# Designing a minibinder against a CsbD family protein

The target is a CsbD family protein from the bacterial phylum Pseudomonadota, and the sequence used here may represent just one domain of it.

Target sequence: MKIKAKWGFVGDAAKLGAESAKVKAGQLFEDVDDEYGHILIGKGLAEEVTEKAKPKESKPAAPKEAK

The site combines two stretches of loop with one face of a helix and the turn that follows it. Facing it is a helical minibinder of 85 residues.

Starting design: SNNMSESDIKAVARELVREIRAKGLTPHGVQDALVPIVEKHGGKLTVDSAAEFRRKDMAAVPAHGSVRAAADRIGDIVIETLRAQ

Structure prediction before any mutation:
């Protein structure tokens, strides 16, 4: 799963999919172990990032041209 | 923790308070600064301790009006958190 850290801590680099275990607020992790990611979210240290999470209009959502 | 001594724990708290007073840190900046200070003294701020510190720090800062005004309370929270680690 993809998460964004909300607070600094020392985590598990392998489960974060990262080279370093040190985490800073605002840091993005793109391939976090799902169970570990939910633990961090439950503790309030991270938040889940949806692929389409746009706090602003960075790019208009185009309707999918299913055909 | 990594078996940090009482003197190491107090040194971490003192260094963090000094940095808070010298800089305009946000609450997030305080916790980000704590991680490397703890490591410098041979410990680490674990996931559980980080969550507990965050909760207590967020309660203390609003009550004092700023991170700088809460510096001494934050130092006490660091000591409590690292002792329990």
């Amino acid at each position: 799963m993809k998460i964004k850290a909300k607070w600094g801590f020392v985590g598990d680099a392998a489960k974060l999919g990262a080279e370093s275990a040190k985490v800073k607020a605002g840091q993005l992790f793109e391939d976090v172990d799902d169970e570990y990611g939910h633990i961090l979210i439950g503790k309030g240290l991270a938040e889940e990032v949806t692929e389409k999470a746009k706090p602003k209009e960075s790019k208009p959502a185009a309707p999918k041209e299913a055909k | 923790s990594n078996n940090m001594s009482e003197s190491d724990i107090k040194a971490v708290a003192r260094e963090l308070v000094r940095e808070i007073r010298a800089k305009g840190l946000t609450p997030h900046g305080v916790q980000d600064a704590l991680v490397p200070i703890v490591e410098k003294h041979g410990g680490k701020l674990t996931v559980d301790s980080a969550a507990e510190f965050r909760r207590k720090d967020m309660a203390a800062v609003p009550a004092h009006g700023s991170v700088r005004a809460a510096a001494d309370r934050i130092g006490d929270i660091v000591i409590e958190t690292l002792r329990a680690q």

On the target, one loop stretch supplies Lys6, Trp7, Gly8, Phe9 and Val10, and the other runs from Lys22 to Ala25. The helix presents Leu40 and Lys43, with Gly44 and Leu45 just beyond. The binder meets this surface with its second and third helices and the loop between them.

All structures and outcomes here are computed, so statements about binding describe the quality of a predicted interface and have not been tested by experiment. Each mutant is made from, and compared with, the best design so far, called the baseline. Mutations are always in the binder.

Mutant 1. Problem: What happens with His28Pro in helix 2 and Ala51Gln in helix 3? Solution: Predicted affinity rises sharply. His28 touches the target's Trp7 and Ala25 and hydrogen-bonds to its Lys6 backbone, whereas proline keeps only the Trp7 contact. Ala51 rests against target Lys43 and Leu45; glutamine gives up Leu45 but adds a hydrogen bond to Lys43. Elsewhere, binder Val47 loses target Leu45, and binder Arg54 loses its hydrogen bond to the Lys43 backbone. The new polar contact or proline's rigidity may outweigh these losses, but their effects cannot be separated here. Both mutations enter the baseline.

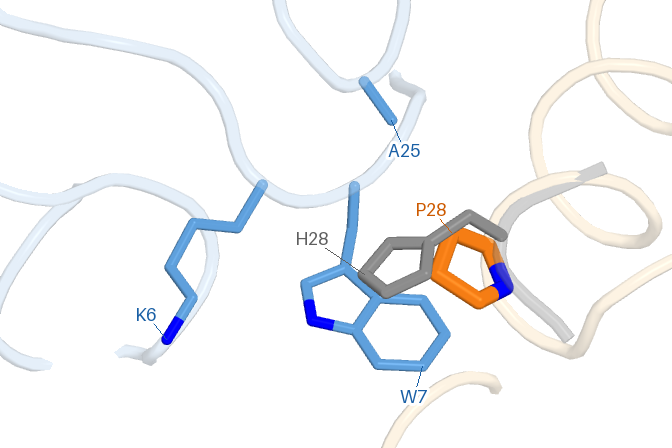
His28Pro beside target Lys6, Trp7 and Ala25, with the old side chain in gray, the new one in orange and target residues in blue. Each close-up shows one of several predicted models, with close polar atoms joined by dashes; the text counts only contacts that most of the models share.

Mutant 2. Problem: How does helix 3 respond to Asp48Trp and Ala50Met? Solution: Predicted affinity falls steeply, and the binder can no longer be placed reliably on the target. In the baseline, Asp48 forms a salt bridge with target Lys43, while Ala50 tucks against target Phe9 and Leu45. Losing the charge pair, crowding the alanine's space, or both could be responsible.

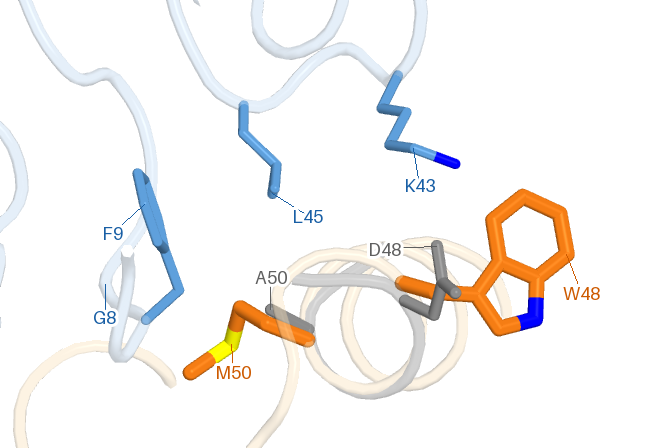
Ala50Met and Asp48Trp overlaid on the baseline pose, near target Phe9, Lys43 and Leu45.

Mutant 3. Problem: What does Arg54His, further along helix 3, do on its own? Solution: It lowers predicted affinity. Arginine reaches both Trp7 and Gly44 on the target, and histidine reaches only Trp7. Binder Asp32 also loses its hydrogen bond to the target's Gly8 backbone, although binder Val47 regains target Leu45. Arginine's length seems useful for spanning two parts of the site.

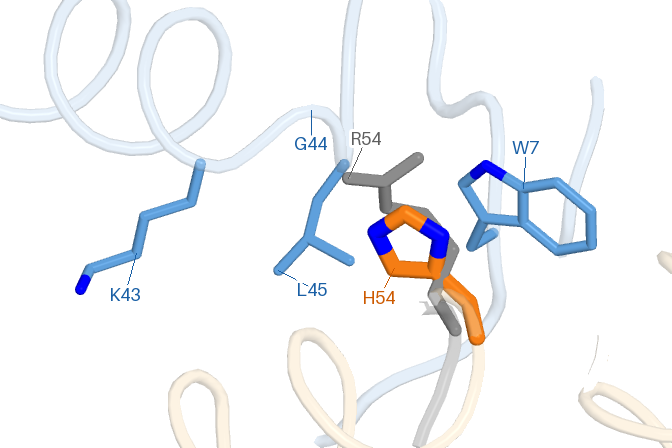
Arg54His with target Trp7, Lys43, Gly44 and Leu45.

Mutant 4. Problem: What follows from Val47Ser and Asp48Trp, early in helix 3? Solution: There is a large fall in predicted affinity, with no dependable model of the complex. Val47 normally sits among the target's Phe9, Leu40 and Lys43, a largely nonpolar setting that probably suits serine poorly. Yet Asp48Trp again removes the salt bridge to Lys43, so the serine's own cost is unknown.

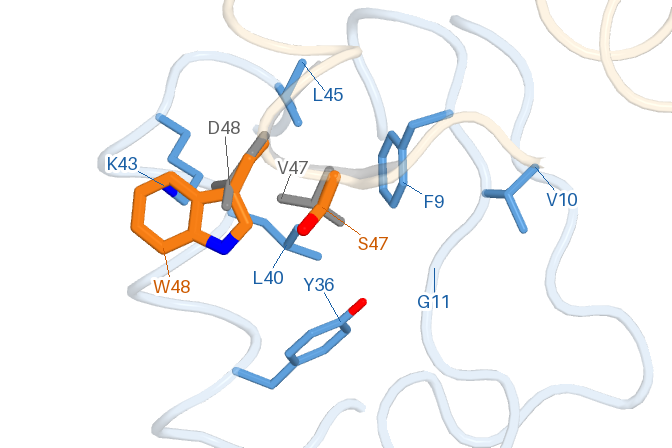
Val47Ser and Asp48Trp overlaid on the baseline pose, with target residues including Phe9, Tyr36, Leu40 and Lys43.

Mutant 5. Problem: How do two conservative mutations in helix 2, Val35Ile and Glu39Asp, fare? Solution: Predicted affinity drops a long way. Isoleucine touches the same target residues as valine: Gly8, Phe9 and Lys22. Aspartate keeps the salt bridge to Lys22 but loses the packing that the longer glutamate makes against it. Shorter reach or extra bulk may matter, though so small a change in contacts does not explain the size of the fall.

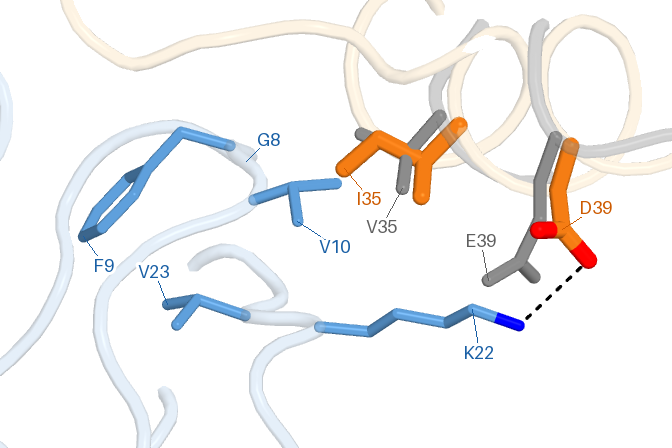
Val35Ile and Glu39Asp facing target Gly8, Phe9, Val10, Lys22 and Val23.

Mutant 6. Problem: What about Lys44Val and Leu45Ala, in the binder's loop between helices 2 and 3? Solution: Predicted affinity falls heavily, and the binder's position becomes uncertain. In the baseline, Lys44 lies against target Val10, and binder Leu45 makes a backbone-to-backbone hydrogen bond with that same valine. Alanine could still form such a bond, so lost side-chain packing or a change in loop shape is a plausible cause.

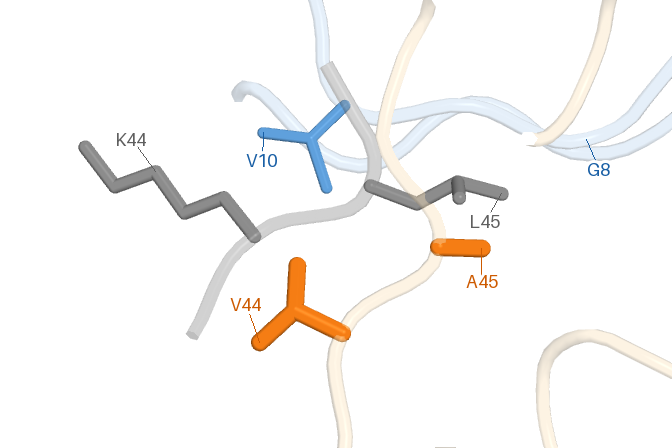
Leu45Ala and Lys44Val next to target Gly8 and Val10.

Mutant 7. Problem: What is the effect of Pro27Phe in helix 2 with Thr46Ile in the loop? Solution: The pair lowers predicted affinity greatly and leaves no trustworthy bound arrangement. Pro27 normally rests on target Trp7, while Thr46 only grazes target Phe9 and Val10. Phenylalanine may be too large for its place, or isoleucine may disturb the entry into helix 3.

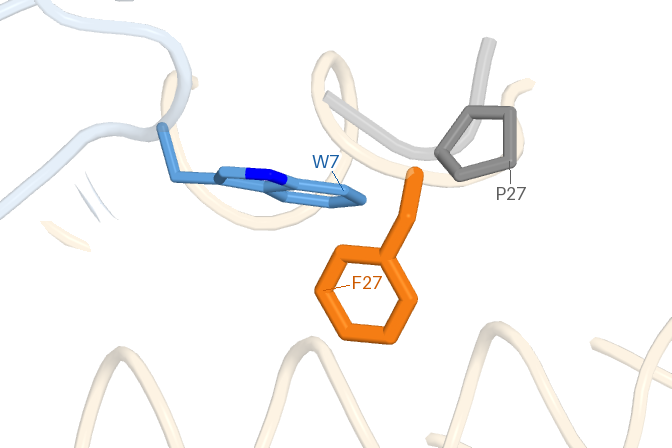
Pro27Phe overlaid on the baseline pose, beside target Trp7.

Mutant 8. Problem: Where do Pro28Ala in helix 2 and Leu45Phe in the loop leave the design? Solution: Predicted affinity holds about level, and the baseline stays. Alanine touches target Trp7 as proline does, and phenylalanine keeps the backbone hydrogen bond to target Val10, as suits a contact made through the main chain. Binder Val47 regains target Leu45. Meanwhile, binder Asp32 loses its bond to target Gly8 and its packing against Ala25, and binder Glu39 stops packing against target Lys22, with little net effect.

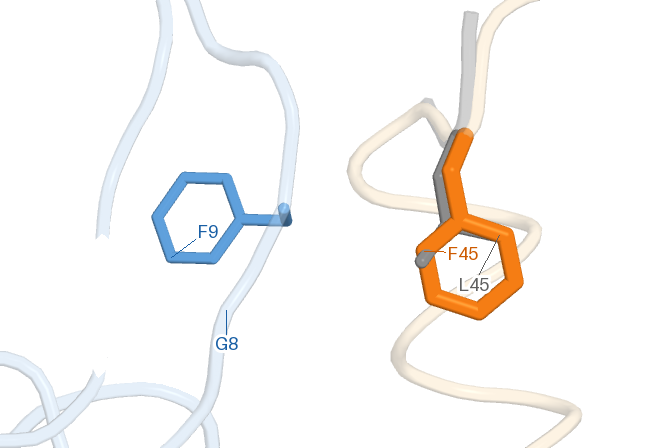
Leu45Phe near target Gly8 and Phe9.

Mutant 9. Problem: What does Pro28Tyr do at that same helix 2 position? Solution: Predicted affinity plunges, and the model cannot settle on a binding position. Proline and alanine both fit against target Trp7 here, so tyrosine's large ring probably lacks room. The starting histidine does dock, which suggests that the limit depends on the ring's size and shape.

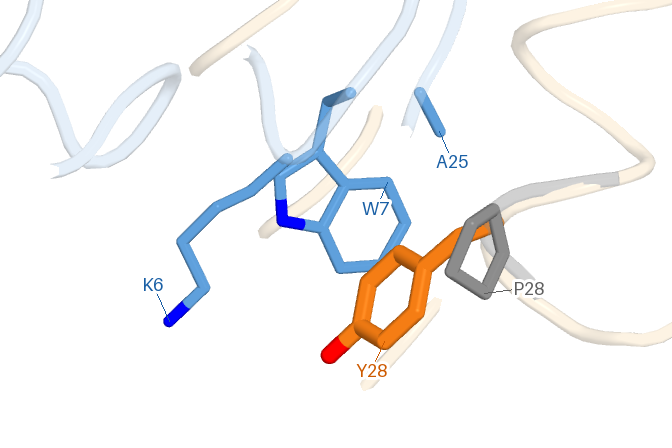
Pro28Tyr overlaid on the baseline pose, with target Lys6, Trp7 and Ala25.

Mutant 10. Problem: What comes of Asp32Trp in helix 2 and Arg54Ala in helix 3? Solution: Predicted affinity falls far below the baseline, and no convincing complex emerges. Asp32 ordinarily hydrogen-bonds to the target backbone at Gly8 and Ala25 while nestling against Lys24 and Ala25. Tryptophan cannot accept hydrogen bonds as a carboxylate does, and alanine lacks arginine's reach to target Trp7 and Gly44. Either loss could contribute.

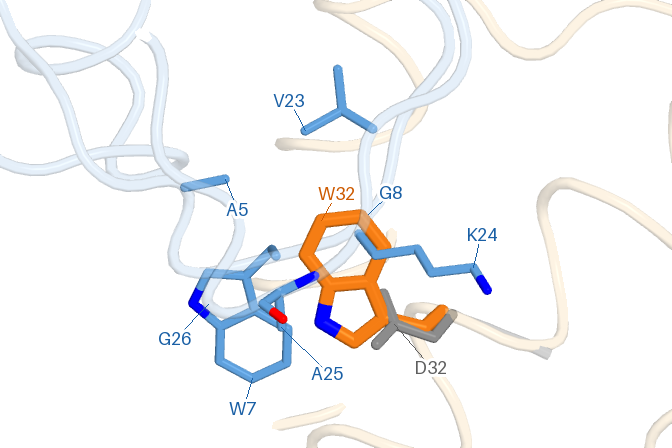
Asp32Trp overlaid on the baseline pose, among target residues including Trp7, Gly8, Lys24 and Ala25.

Mutant 11. Problem: How does Gln51Trp in helix 3 compare with the baseline? Solution: It brings a steep fall in predicted affinity. Tryptophan still lies against target Lys43, but glutamine's hydrogen bond to that residue disappears. Since this is the only mutation, the position appears to prefer a flexible polar partner for the lysine over a broad aromatic surface.

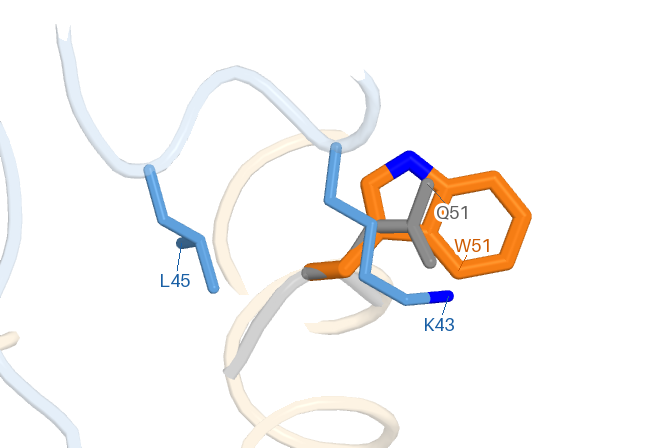
Gln51Trp beside target Lys43 and Leu45.

Mutant 12. Problem: What happens with Thr81Val in helix 4? Solution: Predicted affinity is essentially unchanged, and the mutation is not kept. Neither residue makes lasting contact with the target. Exchanging a hydroxyl for a methyl group preserves the side chain's shape and apparently matters little to the interface.

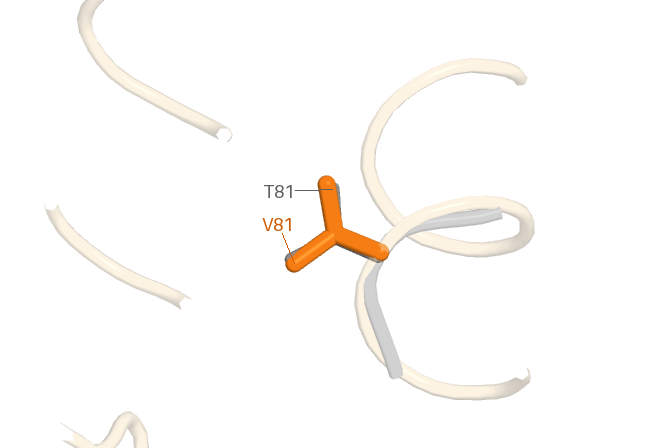
Thr81Val, with no target residue close enough to be drawn.

Mutant 13. Problem: What do Ala22Lys in helix 1 and Gln51Ala in helix 3 do together? Solution: Predicted affinity falls. Binder position 22 has no regular contact with the target in either form. Returning position 51 to alanine recovers contact with target Leu45 but sacrifices the hydrogen bond to Lys43. That bond is the likelier explanation, in line with mutant 11, although an indirect effect of the new lysine remains possible.

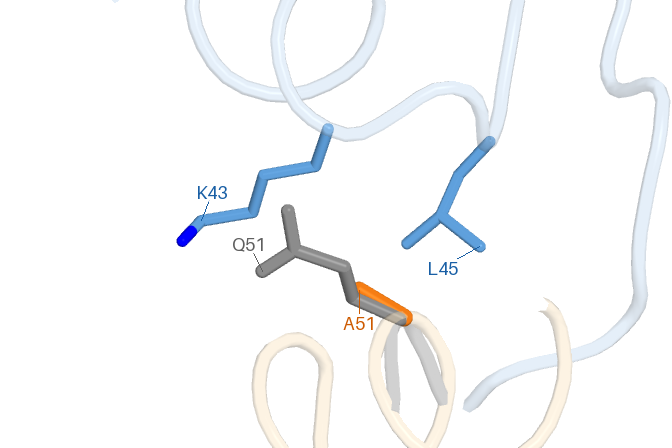
Gln51Ala beside target Lys43 and Leu45.

Mutant 14. Problem: How does helix 2 take Pro27Ala? Solution: Predicted affinity stays about where it is, and the baseline keeps its proline. Alanine preserves the contact with target Trp7, so the proline ring seems dispensable when another small residue takes its place.

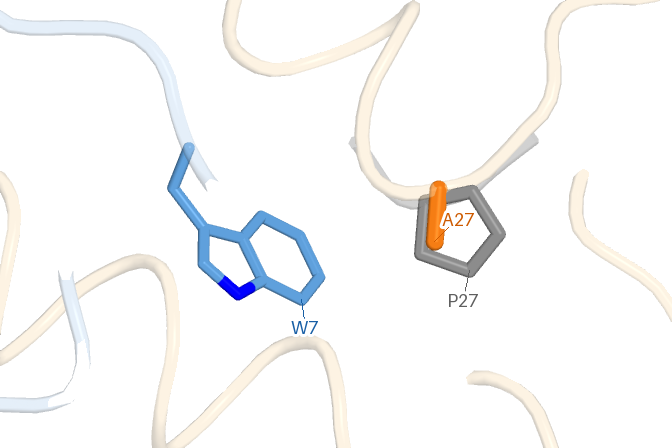
Pro27Ala next to target Trp7.

Mutant 15. Problem: What is the result of Asp57Leu in helix 3? Solution: Predicted affinity rises. Aspartate has no persistent contact with the target, whereas leucine reaches target Trp7, joining the binder's Pro27, Pro28, Gln31, Arg54 and Met58 around it. A nonpolar side chain probably helps by shielding more of the indole ring from water. Asp57Leu joins the baseline.

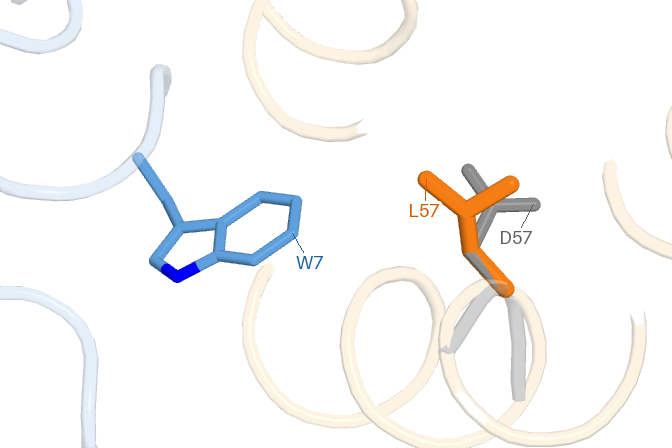
Asp57Leu next to target Trp7.

Mutant 16. Problem: What happens when neighbors in helix 2 change through Gln31Arg and Asp32Met? Solution: Predicted affinity falls sharply, leaving the docking unresolved. Gln31 normally touches target Trp7 and Gly8, and both original residues hydrogen-bond to the Gly8 backbone, with Asp32 also bonding to target Ala25. A long cation and a nonpolar methionine seem unlikely to reproduce this close polar fit.

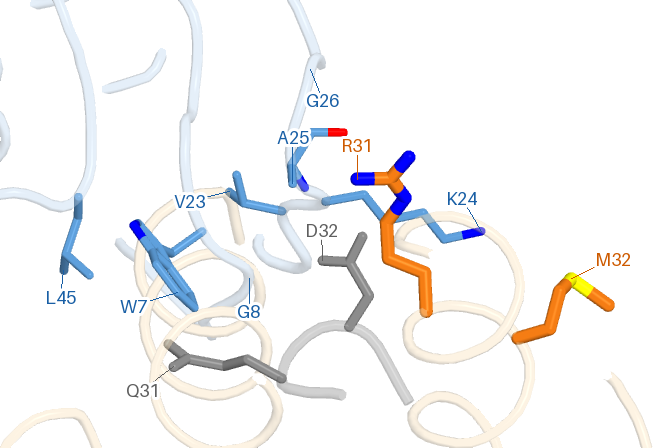
Asp32Met and Gln31Arg overlaid on the baseline pose, with target residues including Trp7, Gly8, Lys24 and Ala25.

Mutant 17. Problem: How do Gln31His in helix 2 and Asp48Gly in helix 3 fare? Solution: Predicted affinity goes down. Histidine retains glutamine's contacts with target Trp7 and Gly8, including the hydrogen bond, but glycine loses the salt bridge to target Lys43. Binder Asp32 and Glu39 also shed the same contacts as in mutant 8, where predicted affinity holds steady. This points toward the missing salt bridge, or glycine's tendency to loosen helices, without isolating the cause.

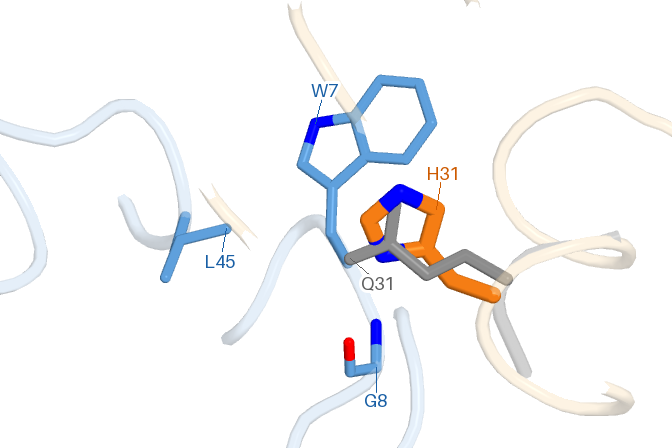
Gln31His with target Trp7, Gly8 and Leu45.

Mutant 18. Problem: What follows from Asp32Leu in helix 2 and Asp48Leu in helix 3? Solution: A large drop in predicted affinity results, with no reliable placement of the binder. Leucine can replace neither Asp32's hydrogen bonds to the target backbone nor Asp48's salt bridge to target Lys43. The same substitution helps at position 57, probably because the aspartate there has no target partner to lose and an aromatic ring lies within reach.

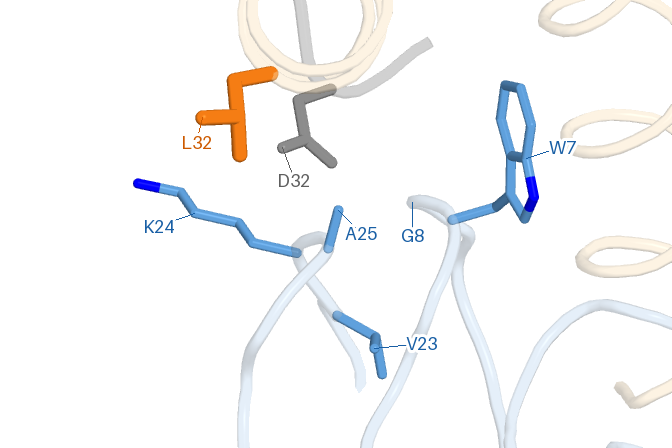
Asp32Leu overlaid on the baseline pose, near target Trp7, Gly8, Val23, Lys24 and Ala25.

Mutant 19. Problem: What does Val38Ile in helix 2 do alongside Gln51Ala in helix 3? Solution: Predicted affinity falls steeply, and the bound arrangement is left in doubt. Alanine again removes the side chain that hydrogen-bonds to target Lys43. Val38 has no sustained target contact, so the contacts do not explain why this fall is larger than in mutant 13. Isoleucine might disturb the binder's own packing.

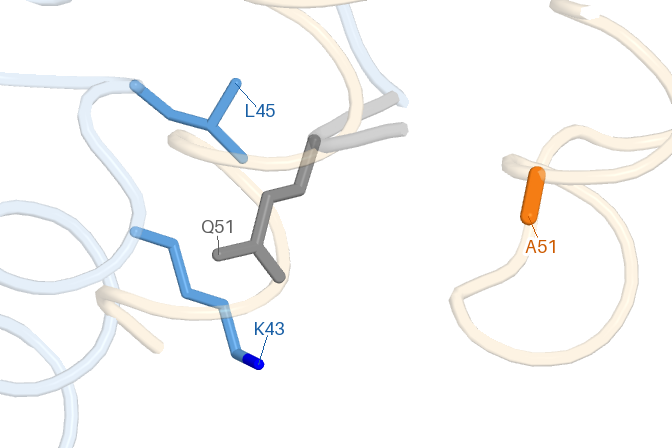
Gln51Ala overlaid on the baseline pose, beside target Lys43 and Leu45.

The best design in the series is mutant 15, which carries His28Pro, Ala51Gln and Asp57Leu. Its predicted affinity is far above that of the starting design, and its interface is modelled with confidence. In this model, binder Arg54 also shows the hydrogen bond to the target's Lys43 backbone seen at the start.

Final design: SNNMSESDIKAVARELVREIRAKGLTPPGVQDALVPIVEKHGGKLTVDSAQEFRRKLMAAVPAHGSVRAAADRIGDIVIETLRAQ

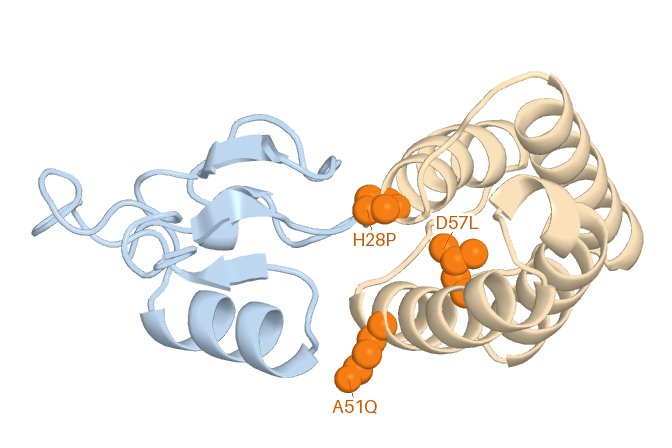
The whole final complex, with the target in pale blue, the binder in pale orange and the side chains that differ from the start as orange spheres.

So what does this target want from a binder? The predictions favor surrounding its Trp7 with compact residues, proline or alanine, at binder positions 27 and 28, a long arginine at 54, and nonpolar leucine and methionine at 57 and 58. In the best model, the target's Phe9 is covered by the binder's modestly sized Val35, Val47 and Ala50, while the binder loop at 44 and 45 holds target Val10 through packing and a backbone hydrogen bond.

Around this nonpolar contact, the predictions favor well-matched polar partners. Binder Gln31 and Asp32 bond to the target's loop backbone, binder Glu39 pairs with target Lys22, and binder Asp48 and Gln51 share target Lys43.

The clearest things to avoid are large aromatic residues at binder positions 28 and 51 and the shorter histidine at 54, each tested alone. Paired mutations also argue, less directly, against replacing the aspartates at 32 and 48, adding bulk at 27, 35 or 50, or trimming side chains at 39, 44, 45 and 47. The predictions favor added hydrophobic surface where it can reach the target's Trp7 without displacing a polar contact.